A small patch of glutaredoxin poses a mixed chemical problem: proline, isoleucine and tyrosine side chains lie exposed among backbone polar groups and charged residues. An antibody must cover the nonpolar surface while compensating any polar groups it strips of water. The target here was a glutaredoxin from Pseudomonadota, and the binder was an antibody Fv, numbered sequentially along each chain. Residues labelled VH or VL belong to the binder, and all others to the target. Nothing was measured at the bench; structures and outcomes alike came from computational prediction.

Target sequence: MTNVIMYKTPICPYCTKAKGLLQRKGITNITEIDISTSDALREEMLTRSGGRKTVPQIFIGSTHVGGCDDLYELDRQGGLDKLLEGLSSNALK

Starting design: VH: QITLKESGPTLVKPTQTLTLTCTVSGFSLTDYSVNWIRQPPGKALEWLGVIAIDGETYYNAAFMSRLTITKDNSKNQVVLTMNNMDPVDTATYYCARMDMKGEGIGMDYWGQGTLVTVSS VL: DIQMTQSPSSLSASVGDRVTITCKASQDVSLYVAWYQQKPGKAPKLLIYDADTRLTGVPDRFSGSGYGTDFTFTISSLQPEDIATYFCQQQMSSSLTFGQGTKLEIK

The two are predicted to dock like this:
Amino acid sequence: MTNVIMYKTPICPYCTKAKGLLQRKGITNITEIDISTSDALREEMLTRSGGRKTVPQIFIGSTHVGGCDDLYELDRQGGLDKLLEGLSSNALK
Amino acid sequence: QITLKESGPTLVKPTQTLTLTCTVSGFSLTDYSVNWIRQPPGKALEWLGVIAIDGETYYNAAFMSRLTITKDNSKNQVVLTMNNMDPVDTATYYCARMDMKGEGIGMDYWGQGTLVTVSS
Amino acid sequence: DIQMTQSPSSLSASVGDRVTITCKASQDVSLYVAWYQQKPGKAPKLLIYDADTRLTGVPDRFSGSGYGTDFTFTISSLQPEDIATYFCQQQMSSSLTFGQGTKLEIK
């Protein structure tokens, strides 16, 4: 599903780690937004993330998960599977 | 103890291919990216490229036609191959781990470097 | 490629002096600048990442600041062991470009 968005830079180890976790959960179509290509994309990330300046910034559906550490913590608590399950339900339309 | 060590030939003739191996210990190549950097004697650092944890590579555009970086996670090795060496490529070659700290990154552990001389 | 231009190329200062080195990026690099110290004959050491964050164990006389294109590295009170060449590096683009370096000597 394409309803997973990750803001990134081209060389971003945290972005690579976050993508790996999502792929292990079966998410194969992540929309990656490279903020190095335009100031407008960097400002978009700042606005959507409530002022976070760093990458990655990860959105699953309408939920701002945060960065790589936030994604991994959400998974450790069992919340990532639940959030991704909700995405599948919504993506039926 | 985190270590990186460069190994390979120290003398290469012009036009030959350089192969350097970075052997790492104290961390996994599945967790950290590794960079190659060189420094000609008395000159600035030049970033050559990086291999990410998933195996994706990025190269300095000035060198990308001649560079290949590969790795073997199980052997803890990262390999730099550089074709068509020229005397201007004489430099100390370093491998360095790219650490993910807080919100940013940095090359926090470096090998001691190996001097490669290119001459006939 | 994003070019990083350091100023000055070299400087001499006395022990106790405040030392300032600047780095200018050719394009916006956000906060993605690191600073390294390289002593003669040794590999570089990371001091500062994310423009202003000291690596654990780095003395607090070393500091960094900046955002976007203009970055500053400061040694608040120069010590004899700070003789080194200092490099900035941007980490925004697909090429992790170093500045040309600033050689610091003590008078």

In the starting model, VH Trp47, VH Val50, VH Tyr58, VH Met98 and VL Leu96 surrounded target Ile11. CDR-H3 lay across the helix bearing Pro13, Tyr14 and Lys17, while VL reached Ile35, Ser36, Arg42 and the loop from Lys53 to Val55.

The first mutant, VL Ser30Gln, ranked worse than the start. The CDR-L1 serine had only grazed Arg42 and Lys53. With glutamine, the complex could not be placed reliably, so no new contacts could explain the decline.

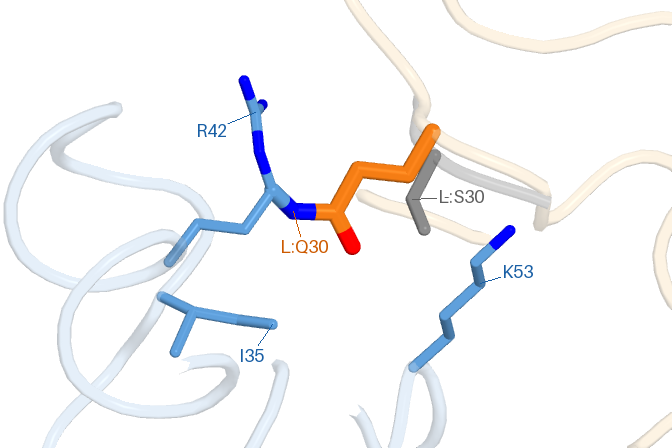
VL Ser30Gln near Ile35, Arg42 and Lys53, with the old side chain gray, the new one orange and target residues blue. In every panel, a dashed line is a polar contact in that particular model; the text goes by what most predictions agree on, which may be fewer bonds.

VH Glu103Leu, also made from the start, ranked far worse. The CDR-H3 glutamate had rested against Thr54, whereas the mutant gave no dependable binding geometry. A bulky nonpolar group may have suited this position poorly.

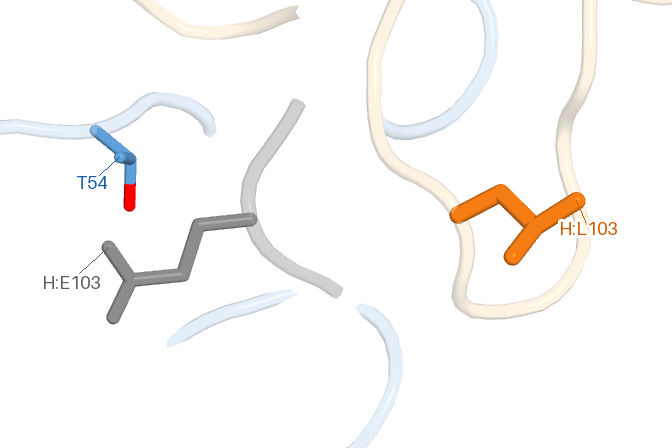
VH Glu103Leu beside target Thr54, with the mutant laid onto the earlier pose.

With VH Asp54Thr, the ranking stayed about level. The CDR-H2 aspartate had leaned on helical Thr16, and threonine kept only a glancing contact, suggesting that close packing there mattered little. The start remained the best design so far.

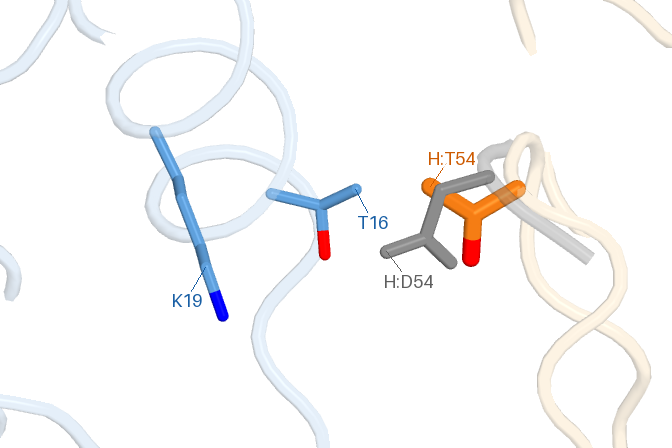
VH Asp54Thr with target Thr16 and Lys19.

VH Met100Asp made no appreciable difference by the score. In CDR-H3, methionine had covered Pro13, Tyr14 and Lys17 while its backbone hydrogen-bonded to Tyr14. Aspartate preserved the Pro13 and Tyr14 interactions and formed a salt bridge with Lys17. The cost of desolvating the charges may have offset their attraction, and the mutation was not kept.

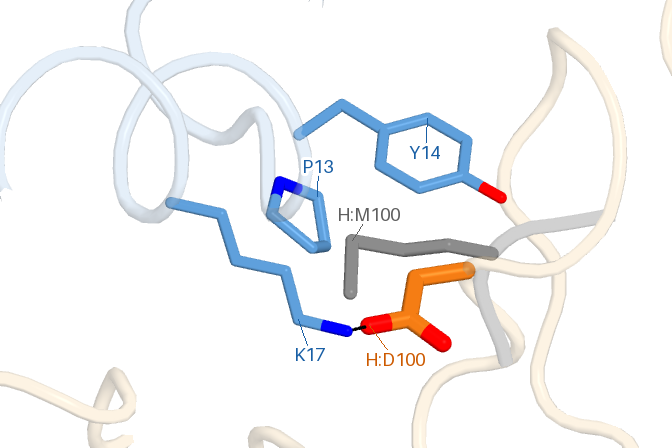
VH Met100Asp with target Pro13, Tyr14 and Lys17.

VH Lys101Glu was predicted to improve binding and became the best design so far. The lysine's backbone had hydrogen-bonded to Tyr14, which glutamate merely brushed. Its neighbours changed too: VH Asp99 met Pro13 and VH Glu103 bonded to the Cys68 backbone, while VH Met100 lost its packing against Pro13, Tyr14 and Lys17. The charge reversal therefore probably acted by resettling CDR-H3.

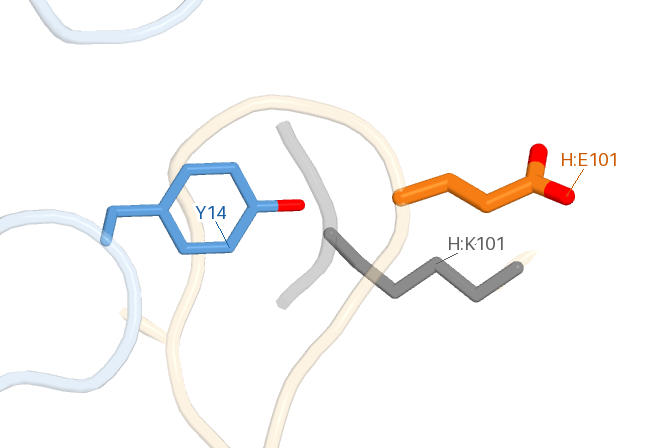
VH Lys101Glu next to target Tyr14.

On that background, VL Met92Phe improved the modelled interface and was carried forward. This CDR-L3 methionine had by then contacted only Ser36, whereas phenylalanine spanned Thr9, Ile35 and Ser36. A broad, rigid ring plausibly covered their nonpolar atoms better than a flexible chain, with less freedom to lose on binding.

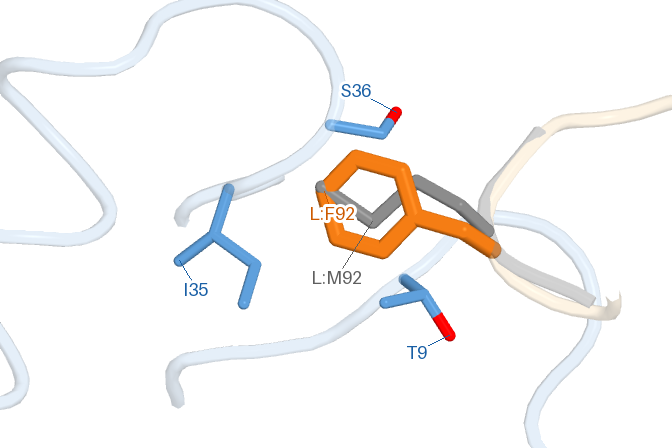
VL Met92Phe with target Thr9, Ile35 and Ser36.

VH Asp99Ile ranked about the same as the best design so far and was set aside. Aspartate had touched Pro13 and formed a salt bridge with Lys17; isoleucine made no lasting contact. Meanwhile the VH Gly102 backbone gained a hydrogen bond to Tyr14, and VH Glu103 lost its packing against Cys68 and Asp69. The salt bridge appeared dispensable, or its loss was compensated.

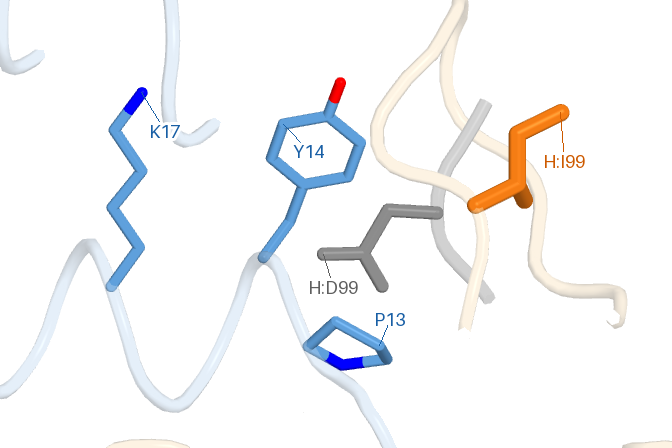
VH Asp99Ile with target Pro13, Tyr14 and Lys17.

VH Glu103Met was inferior by the score. Glutamate had lain against Tyr14, Cys68 and Asp69, hydrogen-bonding to the backbone of the latter two despite the nearby negative charge of Asp69. In the mutant, VH Met103 and VH Gly102 instead bonded to Tyr14 through their backbones. Removing the repulsion apparently did not repay the lost contacts when a long nonpolar chain took the acid's place.

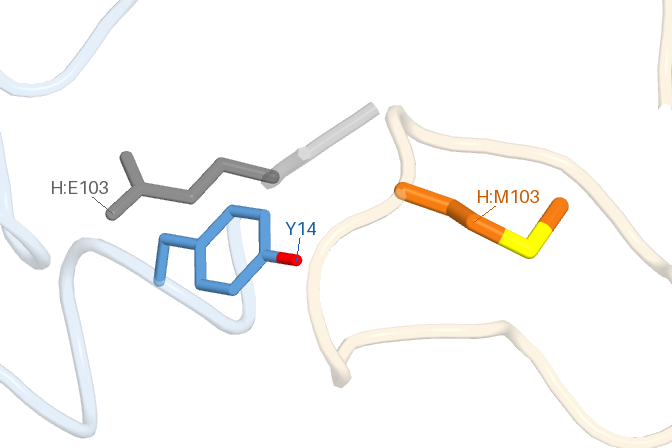
VH Glu103Met near target Tyr14, with the old binder laid onto the new pose.

The double mutant VH Glu103Ala/VL Leu96Val was predicted to impair binding severely. Alanine retained none of the glutamate's contacts, and the shorter valine in CDR-L3 scarcely reached Ile11, against which leucine had fitted. Loosening the enclosure of Ile11 was a plausible cause, but this mutant could not separate the two effects.

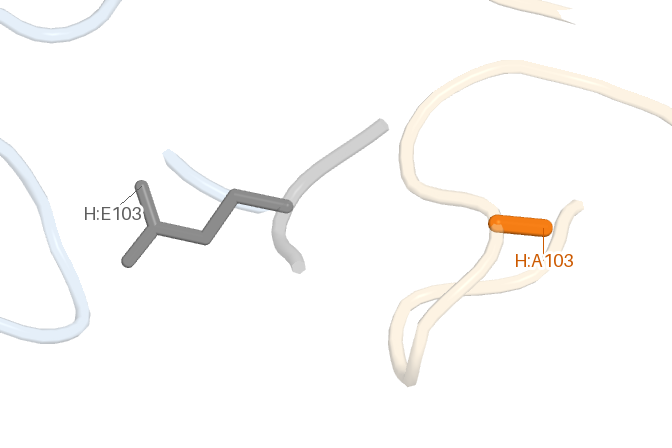
VH Glu103Ala, with the old binder laid onto the new pose and no target residue close enough to draw.

With VL Ser94Val/Leu96Phe, the modelled interface deteriorated sharply. Serine had sat against Pro10 and leucine against Ile11, but the mutant had no trustworthy docked arrangement. Either enlarged side chain might have crowded this target loop, although no contacts were available to confirm that.

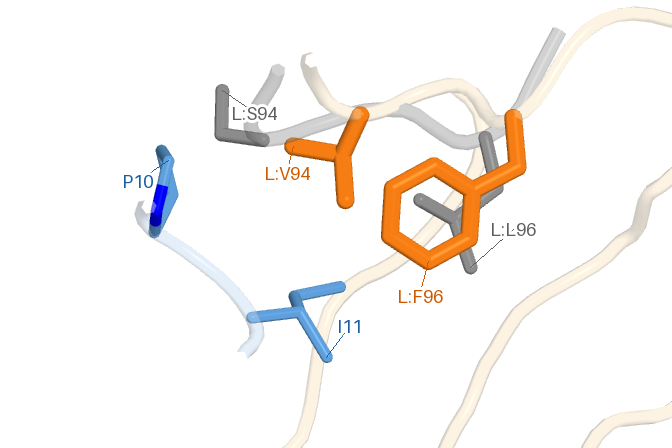
VL Ser94Val/Leu96Phe with target Pro10 and Ile11.

VH Tyr58Phe/VL Leu31Lys ranked far worse. In CDR-H2, phenylalanine still covered Pro10 and Ile11 but lacked the hydroxyl that had bonded to the Pro10 backbone. In CDR-L1, lysine largely gave up leucine's contacts with Lys53 and Thr54, and the binder shifted on the target. The missing hydrogen bond, a positive charge near Lys53, or both could have been responsible.

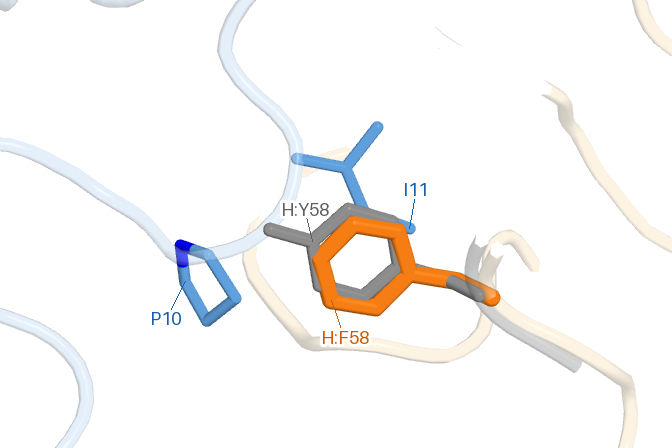
VH Tyr58Phe with target Pro10 and Ile11.

VH Ser33Asp/Asp99Met proved superior by the score, and both mutations were kept. VH residue 33, in CDR-H1, only skimmed Pro13 before and after. Methionine at VH 99 loosened the Pro13 contact and gave up the Lys17 salt bridge, while VH Glu103 stopped packing against Cys68. These losses did not explain the gain, and neither mutation could be credited alone.

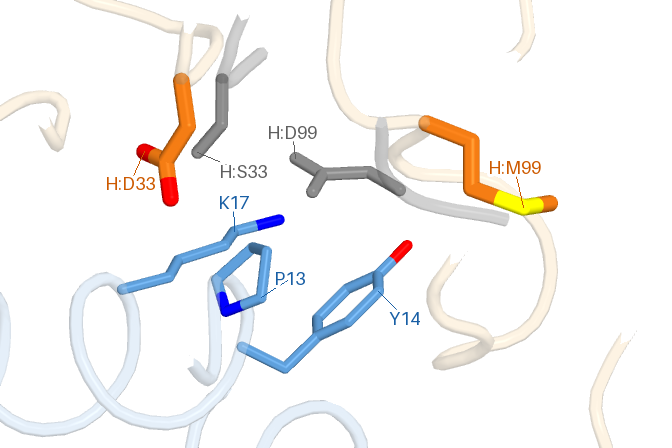
VH Ser33Asp/Asp99Met with target Pro13, Tyr14 and Lys17.

VH Glu103Ala, now made alone, ranked better and became the best design so far. Glutamate had contacted Tyr14 and bonded to the Asp69 backbone, at the price of holding two acids close together. Alanine only grazed Tyr14 and Thr54. Elsewhere VL Tyr32 settled against Val55, VL Gln91 bonded to the Ile11 backbone, and VL Asp28 no longer sat near Asp39, although VH Ile105 left Pro13. Alanine may have relieved repulsion without the bulk of leucine or methionine. This also cast suspicion on VL Leu96Val in the earlier pair, though the background had since changed.

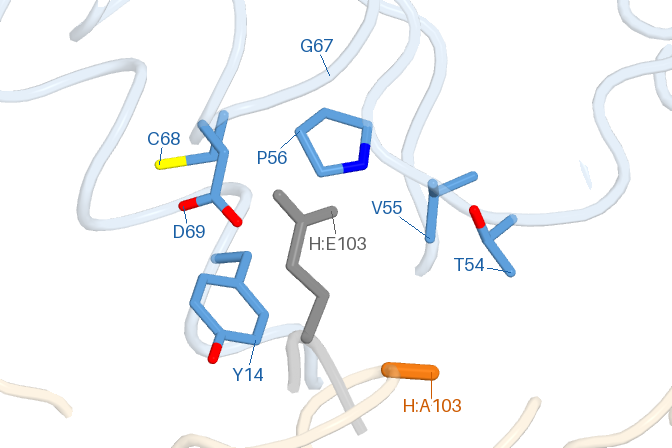
VH Glu103Ala with target residues including Tyr14, Thr54, Cys68 and Asp69.

VH Met100Val was predicted to impair binding. Valine kept methionine's contacts with Pro13 and Tyr14, including the backbone hydrogen bond. VH Asp33 and VH Ile53 gained contact with Pro13 and the VH Gly102 backbone bonded to Tyr14, but VL Gln91 lost its bond to Ile11. Since aspartate had been tolerated earlier, valine's branching next to the backbone may have disturbed the loop's fit.

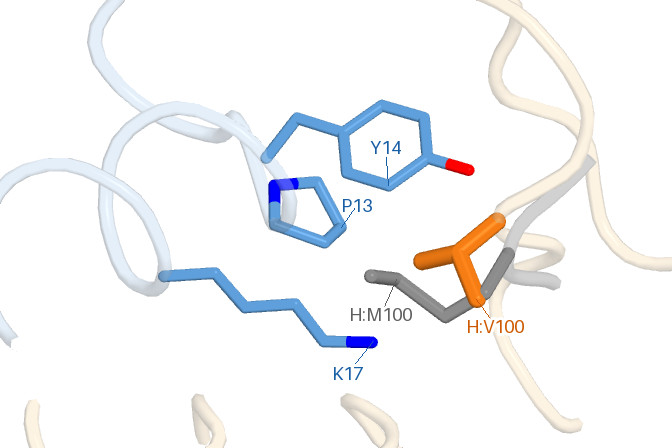
VH Met100Val with target Pro13, Tyr14 and Lys17.

VH Ile53Phe/VL Phe92Leu ranked worse. The new CDR-H2 ring extended isoleucine's Thr16 contact to Pro13 and Lys17, whereas VL Leu92 held only Ser36, relinquishing Thr9, Ile35 and Arg42. CDR-H3 regained contacts with Pro13 and Tyr14, but the VL Gln91 hydrogen bond disappeared and VL Asp28 again approached Asp39. Losing the VL ring was a likely contributor, though its effect was not isolated here.

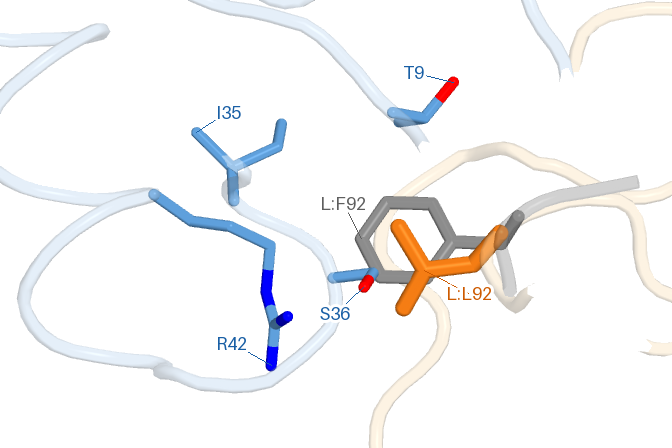
VL Phe92Leu with target Thr9, Ile35, Ser36 and Arg42.

The overall best design carried VH Ser33Asp/Asp99Met/Lys101Glu/Glu103Ala and VL Met92Phe. It ranked far better than the start, and its interface was predicted with confidence.

Final design: VH: QITLKESGPTLVKPTQTLTLTCTVSGFSLTDYDVNWIRQPPGKALEWLGVIAIDGETYYNAAFMSRLTITKDNSKNQVVLTMNNMDPVDTATYYCARMMMEGAGIGMDYWGQGTLVTVSS VL: DIQMTQSPSSLSASVGDRVTITCKASQDVSLYVAWYQQKPGKAPKLLIYDADTRLTGVPDRFSGSGYGTDFTFTISSLQPEDIATYFCQQQFSSSLTFGQGTKLEIK

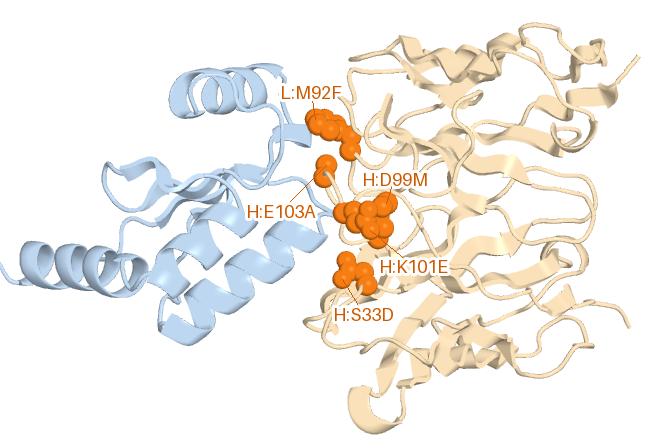
The final complex, with the target pale blue, the binder pale orange and side chains that differ from the start as orange spheres.

Taken together, the predictions favored a binder that enclosed Ile11 with nonpolar side chains from VH Trp47, VH Val50, VH Tyr58 and VL Leu96, covered Pro13 with VH Met98 and VH Met100, and laid an aromatic ring at VL 92 across Thr9, Ile35 and Ser36. Around this packing, VH Tyr58, VL Tyr32 and VL Gln91 hydrogen-bonded to the target backbone, the CDR-H3 backbone engaged Tyr14, and VL Asp28 paired with Arg42. Glutamate was preferred to lysine at VH 101 and, in the final background, a small alanine to glutamate at VH 103, while salt bridges to Lys17 brought no evident advantage. The predictions disfavored bulky nonpolar residues at VH 103, valine at VH 100 and glutamine at VL 30. Less certainly, because the evidence came from paired mutations, they argued against resizing VL Ser94 or VL Leu96, removing the VH Tyr58 hydroxyl, or placing a positive charge at VL 31.